Scientist: The target is an AsnC family transcriptional regulator from Thermoplasmatales, possibly one domain of it: MDDLDLKIIREIRNNGKASIREIARRCSVSPGTVRNRIIEMEKEHIIIGFKARLQGKKIGMEEAILGLDVSPEHYFETLESIKNLNFISEVYSTSGDHSAIAIIECNENEMNKCISQILKINGVRNVYPSLVNTVIK

The starting design is a minibinder of 87 residues: DRLLREILRAMELDDDARERLLRRLARRYRRRRDREFIRYARLMFSSYRRFLRRLRERGDDDDDLFDLAFDIMRDIIIFIYRRVMAQ

Here is the predicted structure of the unmutated complex.
């Protein structure tokens, strides 16, 4: 991780829609250099991915932020199982009041089904939902 | 402090050496807090081993993924130690 990598990260964070060419211009390097650095950062799990931030209700979706209590005996298996559910948007391994945090996006009126599927996973001890009213930032 | 260092060292050991160390620690550290922490760590090690074994069997053994899972386990163990010992 060098100064160029940090500049590229800053440009991506400032504008997730910025093209490789735009980033290269602002960092005073070639587009090939920027592309290679982004590929390397993805391989090293520095860049986890790219996605839009959405107001779920405007597209017929409900969103929740879930505190998860996960058994230490099955910790990694349980997180992998959670990650593979198609309504899971994000999963975080956390230290604090919960073993993990998940962001879920469910079709309207299906939130209880989504939460029930998580509770059925061996190793999930409890789920503490916080339903999203709106995304402010 | 000393127990935490031993548990973190156990993370670096192969399965047989780690189990031997954990058994010695369980005999030496008899306080309820110490036993609780050792049990938690042992459970995390078991989950980590099973996860790595599954990745290897699937041919998904990526060194960066192994390093990430190891770092996650270490951070959780350190956090739990501090919480258990602060009580």
């Amino acid at each position: 991780m060098d100064d160029l990598d940090l500049k590229i990260i800053r440009e991506i964070r400032n504008n997730g829609k910025a093209s490789i060419r735009e980033i290269a211009r602002r960092c005073s390097v070639s587009p090939g250099t920027v592309r290679n650095r982004i590929i390397e950062m993805e391989k090293e799990h520095i860049i986890i991915g790219f996605k839009a931030r959405l107001q779920g209700k405007k597209i017929g979706m409900e969103e929740a932020i879930l505190g998860l209590d996960v058994s230490p005996e099955h910790y990694f298996e349980t997180l992998e199982s959670i990650k593979n559910l198609n309504f899971i948007s994000e999963v975080y391994s956390t230290s604090g009041d919960h073993s993990a945090i998940a962001i879920i996006e469910c079709n309207e009126n299906e939130m209880n089904k989504c939460i029930s599927q998580i509770l059925k996973i061996n190793g999930v001890r409890n789920v503490y939902p916080s339903l999203v009213n709106t995304v402010i930032k | 402090d000393r127990l935490l260092r031993e548990i973190l060292r156990a993370m670096e050991l192969d399965d047989d050496a780690r189990e031997r160390l954990l058994r010695r620690l369980a005999r030496r550290y008899r306080r309820r807090r110490d036993r609780e922490f050792i049990r938690y760590a042992r459970l995390m090690f078991s989950s980590y081993r099973r996860f790595l074994r599954r990745l290897r069997e699937r041919g998904d053994d990526d060194d960066d993924l192994f390093d990430l899972a190891f770092d996650i386990m270490r951070d959780i163990i350190i956090f739990i130690y501090r919480r258990v010992m602060a009580q």

Where does it sit?

Colleague: Its third helix lies along the target's Pro72 to Glu80, where Tyr75 and Phe76 sit among acidic side chains. Its fourth helix meets those aromatics too, and reaches the target's strand and loop from Ser93 to Gly96. The structures are modelled, and every verdict on binding is a prediction drawn from them, with nothing measured. Each variant is compared with the reference, the best design so far.

Scientist: What happens with glycine in place of the binder's Leu43 and glutamate in place of its Asp64?

Colleague: The modelled interaction gets stronger, and this becomes the reference. In the third helix, Leu43 rests against target Pro72 and Glu73, which glycine hardly reaches. In the fourth, either acid only grazes target Glu44 and His45. Binder Ser47 gains contact with target Tyr75, but neither mutation can be credited alone.

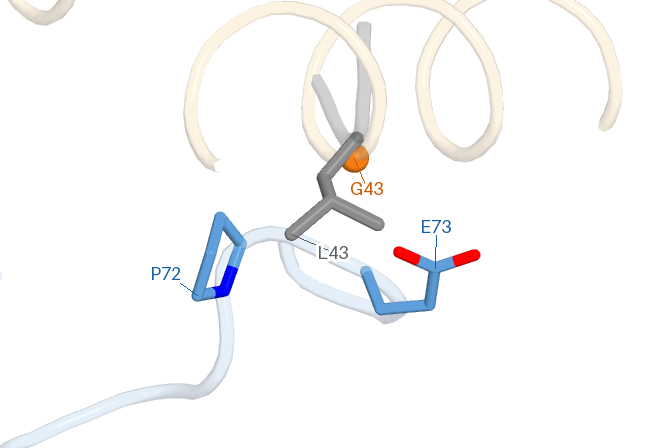
Glycine in place of Leu43 near target Pro72 and Glu73, with the old side chain gray, the new orange and target residues blue. Dashes in these pictures mark polar contacts in a single prediction; the description keeps to bonds found in a majority of the models.

Scientist: And arginine in place of Ser47, with tyrosine in place of Arg58, both in the third helix?

Colleague: That is predicted to be severely damaging, and no reliable pose emerges. Ser47 hydrogen-bonds to target Glu77 and the backbone of Tyr75 and Phe76, while Arg58 pairs with target Glu80. Arginine may be too bulky for serine's niche, and tyrosine lacks the positive charge; either could be responsible.

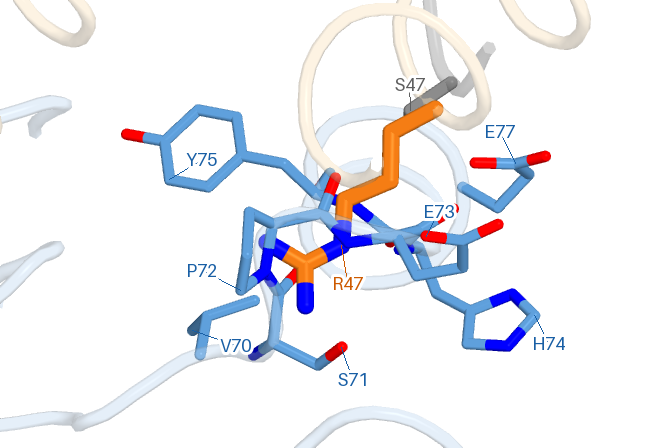
Arginine in place of Ser47, laid onto the reference pose near target His74, Tyr75 and Glu77.

Scientist: What about aspartate in place of Tyr48 and glutamine in place of Arg54, in that same helix?

Colleague: The variant is far less likely to bind, by the model, and its placement is uncertain. In the reference, Tyr48 lies against target Phe76 and Arg54 forms a salt bridge with target Glu80. Losing aromatic packing and making the binder more negative beside an acidic surface could both contribute.

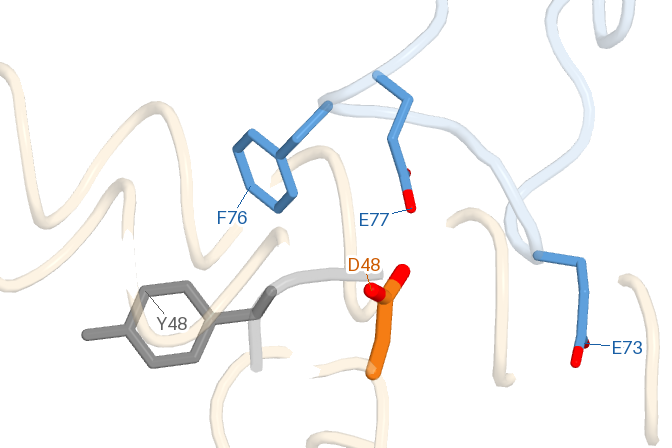
Aspartate in place of Tyr48, laid onto the reference pose near target Phe76 and Glu77.

Scientist: Glutamine in place of Ile76, in the fourth helix?

Colleague: It is expected to help, and the reference now carries it. Isoleucine simply leans on target Tyr75. Glutamine keeps that contact and hydrogen-bonds to target Tyr75, Ser93 and the backbone of Thr94 and Ser99. An amide, which both donates and accepts hydrogen bonds, seems well suited to this polar spot.

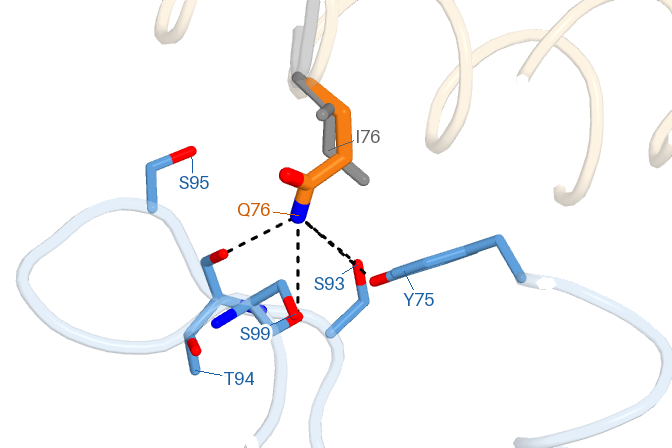
Glutamine in place of Ile76, with target Tyr75, Ser93, Thr94 and Ser99.

Scientist: Further along that helix, lysine in place of Arg83?

Colleague: This is predicted to be tolerated, leaving the reference as it is. Both side chains only brush target Gly96, so there is probably little to lose here.

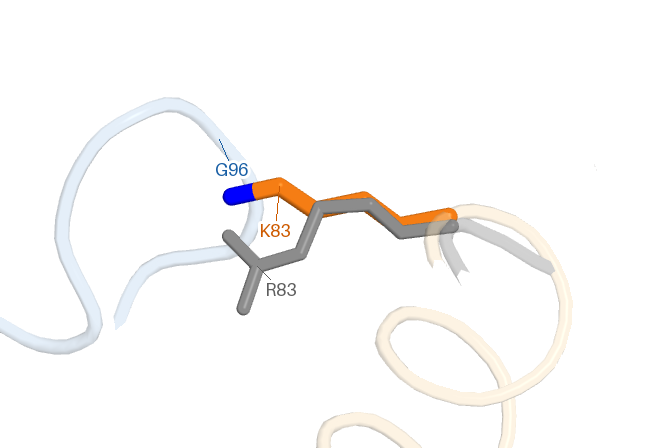
Lysine in place of Arg83, near target Gly96.

Scientist: How does glutamate in place of Gln76 fare?

Colleague: The modelled interaction gets weaker, so glutamine stays. Its network with target Tyr75, Ser93, Thr94 and Ser99 gives way to hydrogen bonding with target Ser95. Glutamate has a similar shape, but it is charged and cannot donate hydrogen bonds, which likely explains the loss.

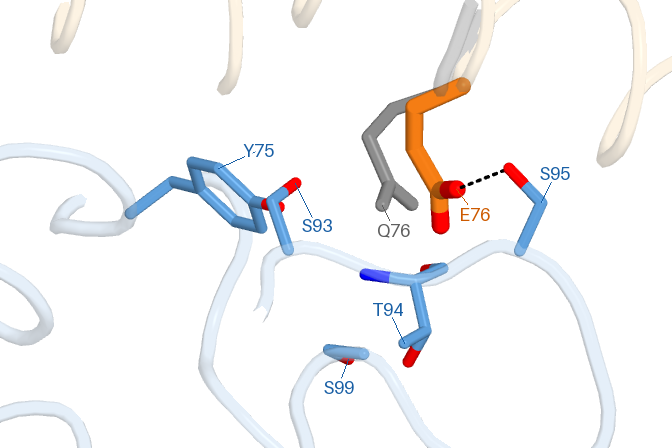
Glutamate in place of Gln76, with target Tyr75, Ser93, Thr94, Ser95 and Ser99.

Scientist: And valine in place of Met73, also in the fourth helix?

Colleague: Valine is predicted to be advantageous and joins the reference. Both residues sit against target Phe76. Binder Ser47 regains contact with target Tyr75, while binder Gln76 loses its packing there and its bond to target Ser93. A compact side chain may fit more easily, but these contacts don't settle it.

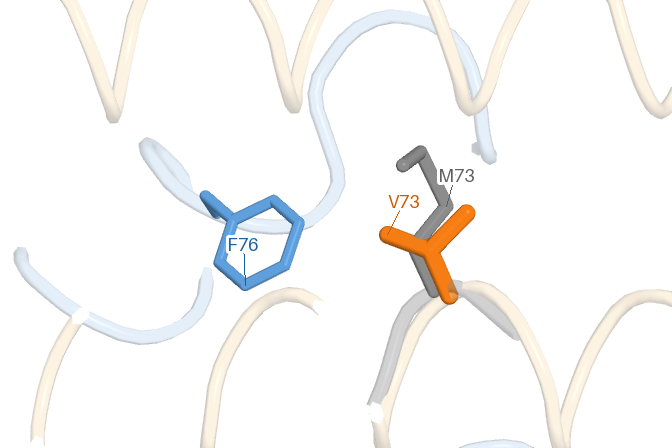
Valine in place of Met73, beside target Phe76.

Scientist: Suppose we combine tyrosine in place of Ala69 with lysine in place of Arg83.

Colleague: Together they are expected to hurt, so neither is kept. Tyrosine touches target Phe76, as alanine does, and may crowd the fourth helix; binder Arg54 also loses target Glu77. But Arg83 in this reference hydrogen-bonds to the backbone of target Gly96, and lysine doesn't, so I can't blame tyrosine alone.

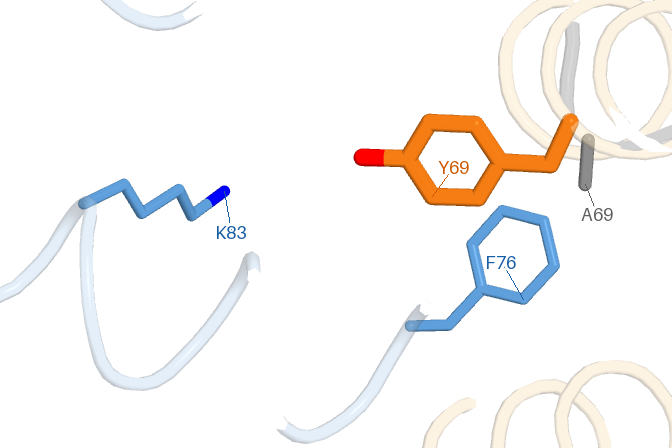
Tyrosine in place of Ala69, with target Phe76 and Lys83.

Scientist: What does glycine in place of Phe79 do?

Colleague: The modelled interaction is about the same, and the reference stands. The ring extends from the fourth helix over target Ser95 and Gly96, whereas glycine scarcely meets Ser95. Binder Gln76 recovers its packing on target Tyr75 and its bond to Ser93, which may compensate.

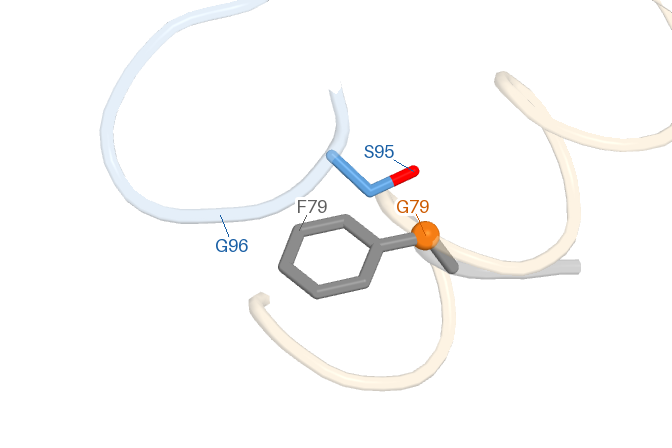
Glycine in place of Phe79, near target Ser95 and Gly96.

Scientist: Serine in place of Asp1, together with histidine in place of Phe51?

Colleague: The pair is expected neither to help nor to hurt, and isn't adopted. The binder's first residue has no lasting target contact either way. In the third helix, histidine keeps phenylalanine's contact with target Phe76 but not with Glu80, and binder Arg54 loses its salt bridge to that glutamate.

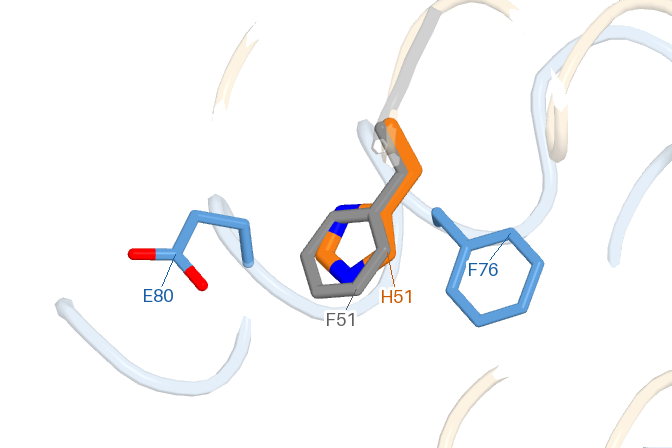
Histidine in place of Phe51, with target Phe76 and Glu80.

Scientist: And glycine in place of Asp75, in the fourth helix?

Colleague: That makes the design less likely to bind, by the model, so aspartate stays. It only skims target Ser95, while glycine makes a backbone hydrogen bond there and binder Gln76 gains contacts. However, binder Ser47 loses its packing on target Tyr75, and binder Arg83 its bond to target Gly96. Glycine might loosen the helix, though the contacts give no clear answer.

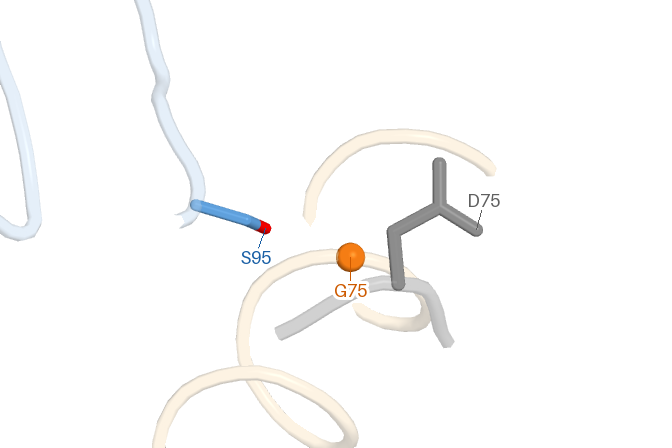
Glycine in place of Asp75, near target Ser95.

Scientist: What about histidine in place of Phe51 by itself?

Colleague: It is predicted to be tolerated, with no change of reference. Again the ring stays against target Phe76, while binder residues 51 and 54 both lose target Glu80. The more polar ring apparently preserves enough packing.

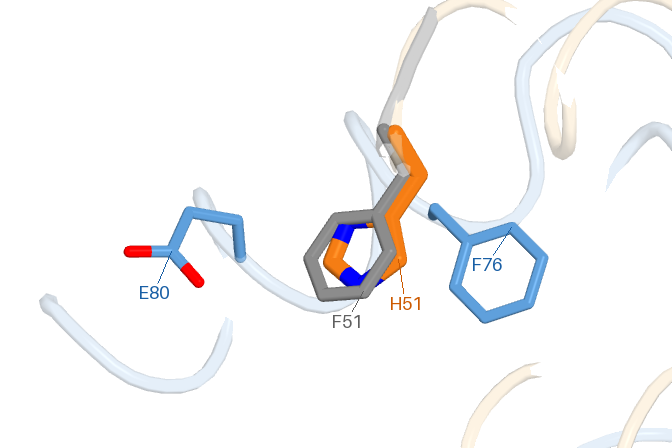
Histidine alone in place of Phe51, with target Phe76 and Glu80.

Scientist: Glutamine in place of Glu64?

Colleague: The design is about as likely to bind, by the model, and glutamate remains. In this reference either residue rests against target Glu44 and His45, suggesting that the charge matters little.

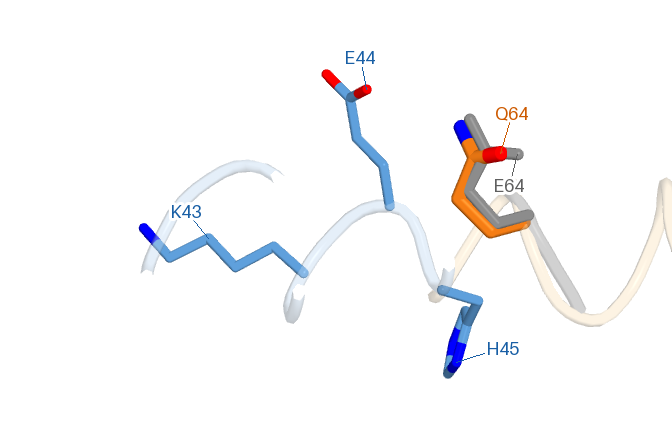
Glutamine in place of Glu64, with target Lys43, Glu44 and His45.

Scientist: In the third helix, isoleucine in place of Met44?

Colleague: The mutation is predicted to be damaging and is dropped. Both side chains contact target Pro72 and Tyr75, but binder Gln76 trades its hydrogen bonds to target Tyr75 and Ser99 for packing on Tyr75. The stiffer, branched isoleucine may disturb the arrangement around that tyrosine.

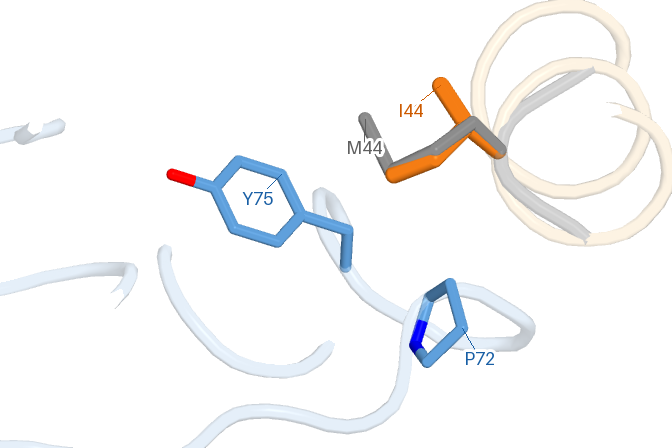
Isoleucine in place of Met44, with target Pro72 and Tyr75.

Scientist: How about tyrosine in place of Arg54?

Colleague: The modelled interaction gets weaker, so arginine stays. It forms salt bridges with target Glu77 and Glu80, whereas tyrosine finds no stable partner, and binder Leu68 also loses target His45. A long, positive side chain seems to suit these acids.

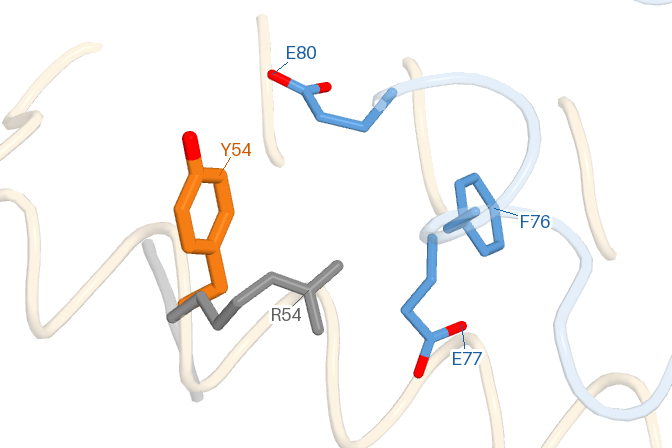
Tyrosine in place of Arg54, with target Phe76, Glu77 and Glu80.

Scientist: And leucine in place of Phe79?

Colleague: Leucine is expected to hurt and isn't kept. It retains the contacts with target Ser95 and Gly96 and adds Ser99, and binder Gln76 gains contacts too. That doesn't explain the outcome, nor can lost bulk, since glycine is tolerated here.

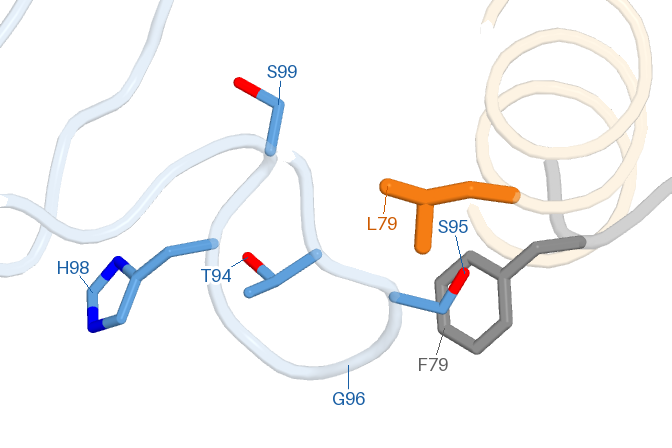
Leucine in place of Phe79, with target Ser95, Gly96 and Ser99.

Scientist: Lysine in place of Arg50, in the third helix?

Colleague: By the model, that variant is less likely to bind, and the reference holds. Arginine hydrogen-bonds to the backbone of target Glu73 and pairs with Glu77; lysine sustains neither. Binder Ser47 also loses its bond to target Glu77. Charge alone appears insufficient, perhaps because arginine's broad tip can bridge both partners.

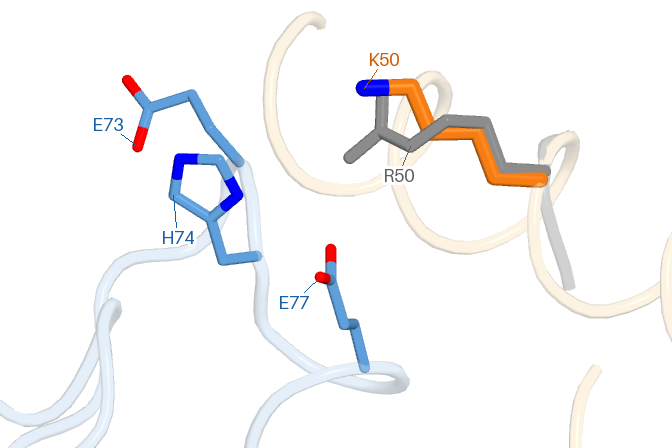
Lysine in place of Arg50, with target Glu73, His74 and Glu77.

Scientist: What does arginine in place of Gly43 do?

Colleague: It leaves the modelled interaction essentially unchanged, so glycine remains. Arginine reaches target Pro72 and forms a salt bridge with Glu73, both of which glycine hardly touches. Added contacts evidently need not improve the prediction.

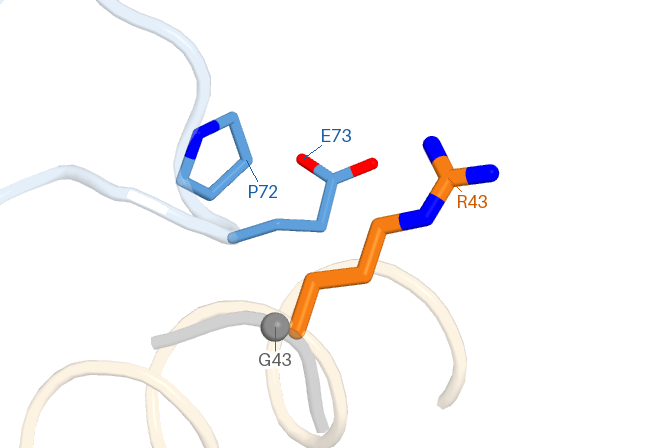
Arginine in place of Gly43, with target Pro72 and Glu73.

Scientist: And leucine in place of Arg50?

Colleague: This is predicted to be damaging and is set aside. Leucine cannot make arginine's polar links to target Glu73 and Glu77. Binder Ser47 loses its bond to target Glu77, and binder Arg54 its bridge to target Glu80. As with lysine, the neighbours suffer, suggesting that Arg50 supports the surrounding network.

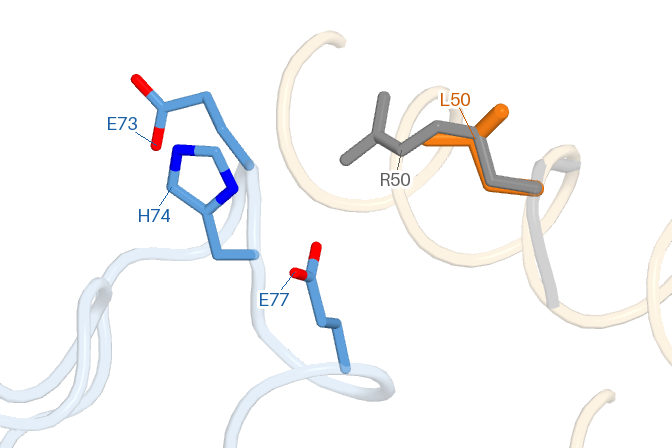
Leucine in place of Arg50, with target Glu73, His74 and Glu77.

Scientist: Which design comes out best overall?

Colleague: The one carrying Gly43, Glu64, Val73 and Gln76. It is far more likely to bind than the start, by the model, and its interface is confidently predicted: DRLLREILRAMELDDDARERLLRRLARRYRRRRDREFIRYARGMFSSYRRFLRRLRERGDDDDELFDLAFDIVRDQIIFIYRRVMAQ

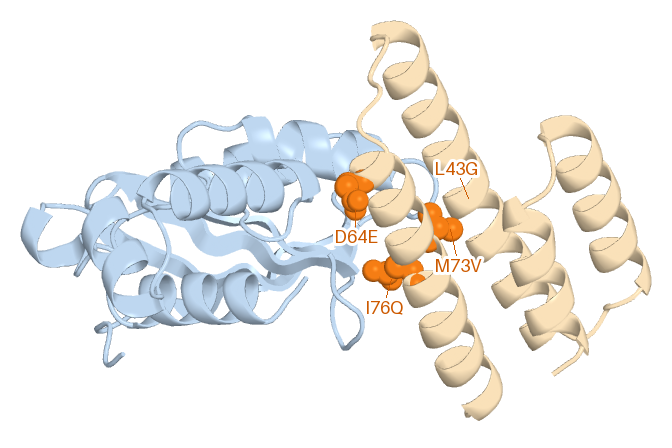
The final complex, with the target pale blue, the binder pale orange and side chains that differ from the start as orange spheres.

Scientist: So what does this target want from a binder?

Colleague: The predictions favor arginines at binder positions 50 and 54, facing target Glu77 and Glu80, and a neutral amide at 76, bonding to target Tyr75 and the backbone of Thr94 and Ser99. They favor flexible methionine at 44 against target Pro72 and Tyr75, and compact valine at 73 against target Phe76. Binder Ser47, Tyr48, Arg58 and Ala69 look worth keeping, though each is changed only in a pair. Binder positions 43, 51 and 64 allow some variety.

On the binder, the predictions argue against an acid at 76, lysine or leucine at 50, tyrosine at 54, isoleucine at 44, glycine at 75 and leucine at 79. The largest predicted losses come from paired mutations in the third helix that remove an arginine while also replacing Ser47 or Tyr48.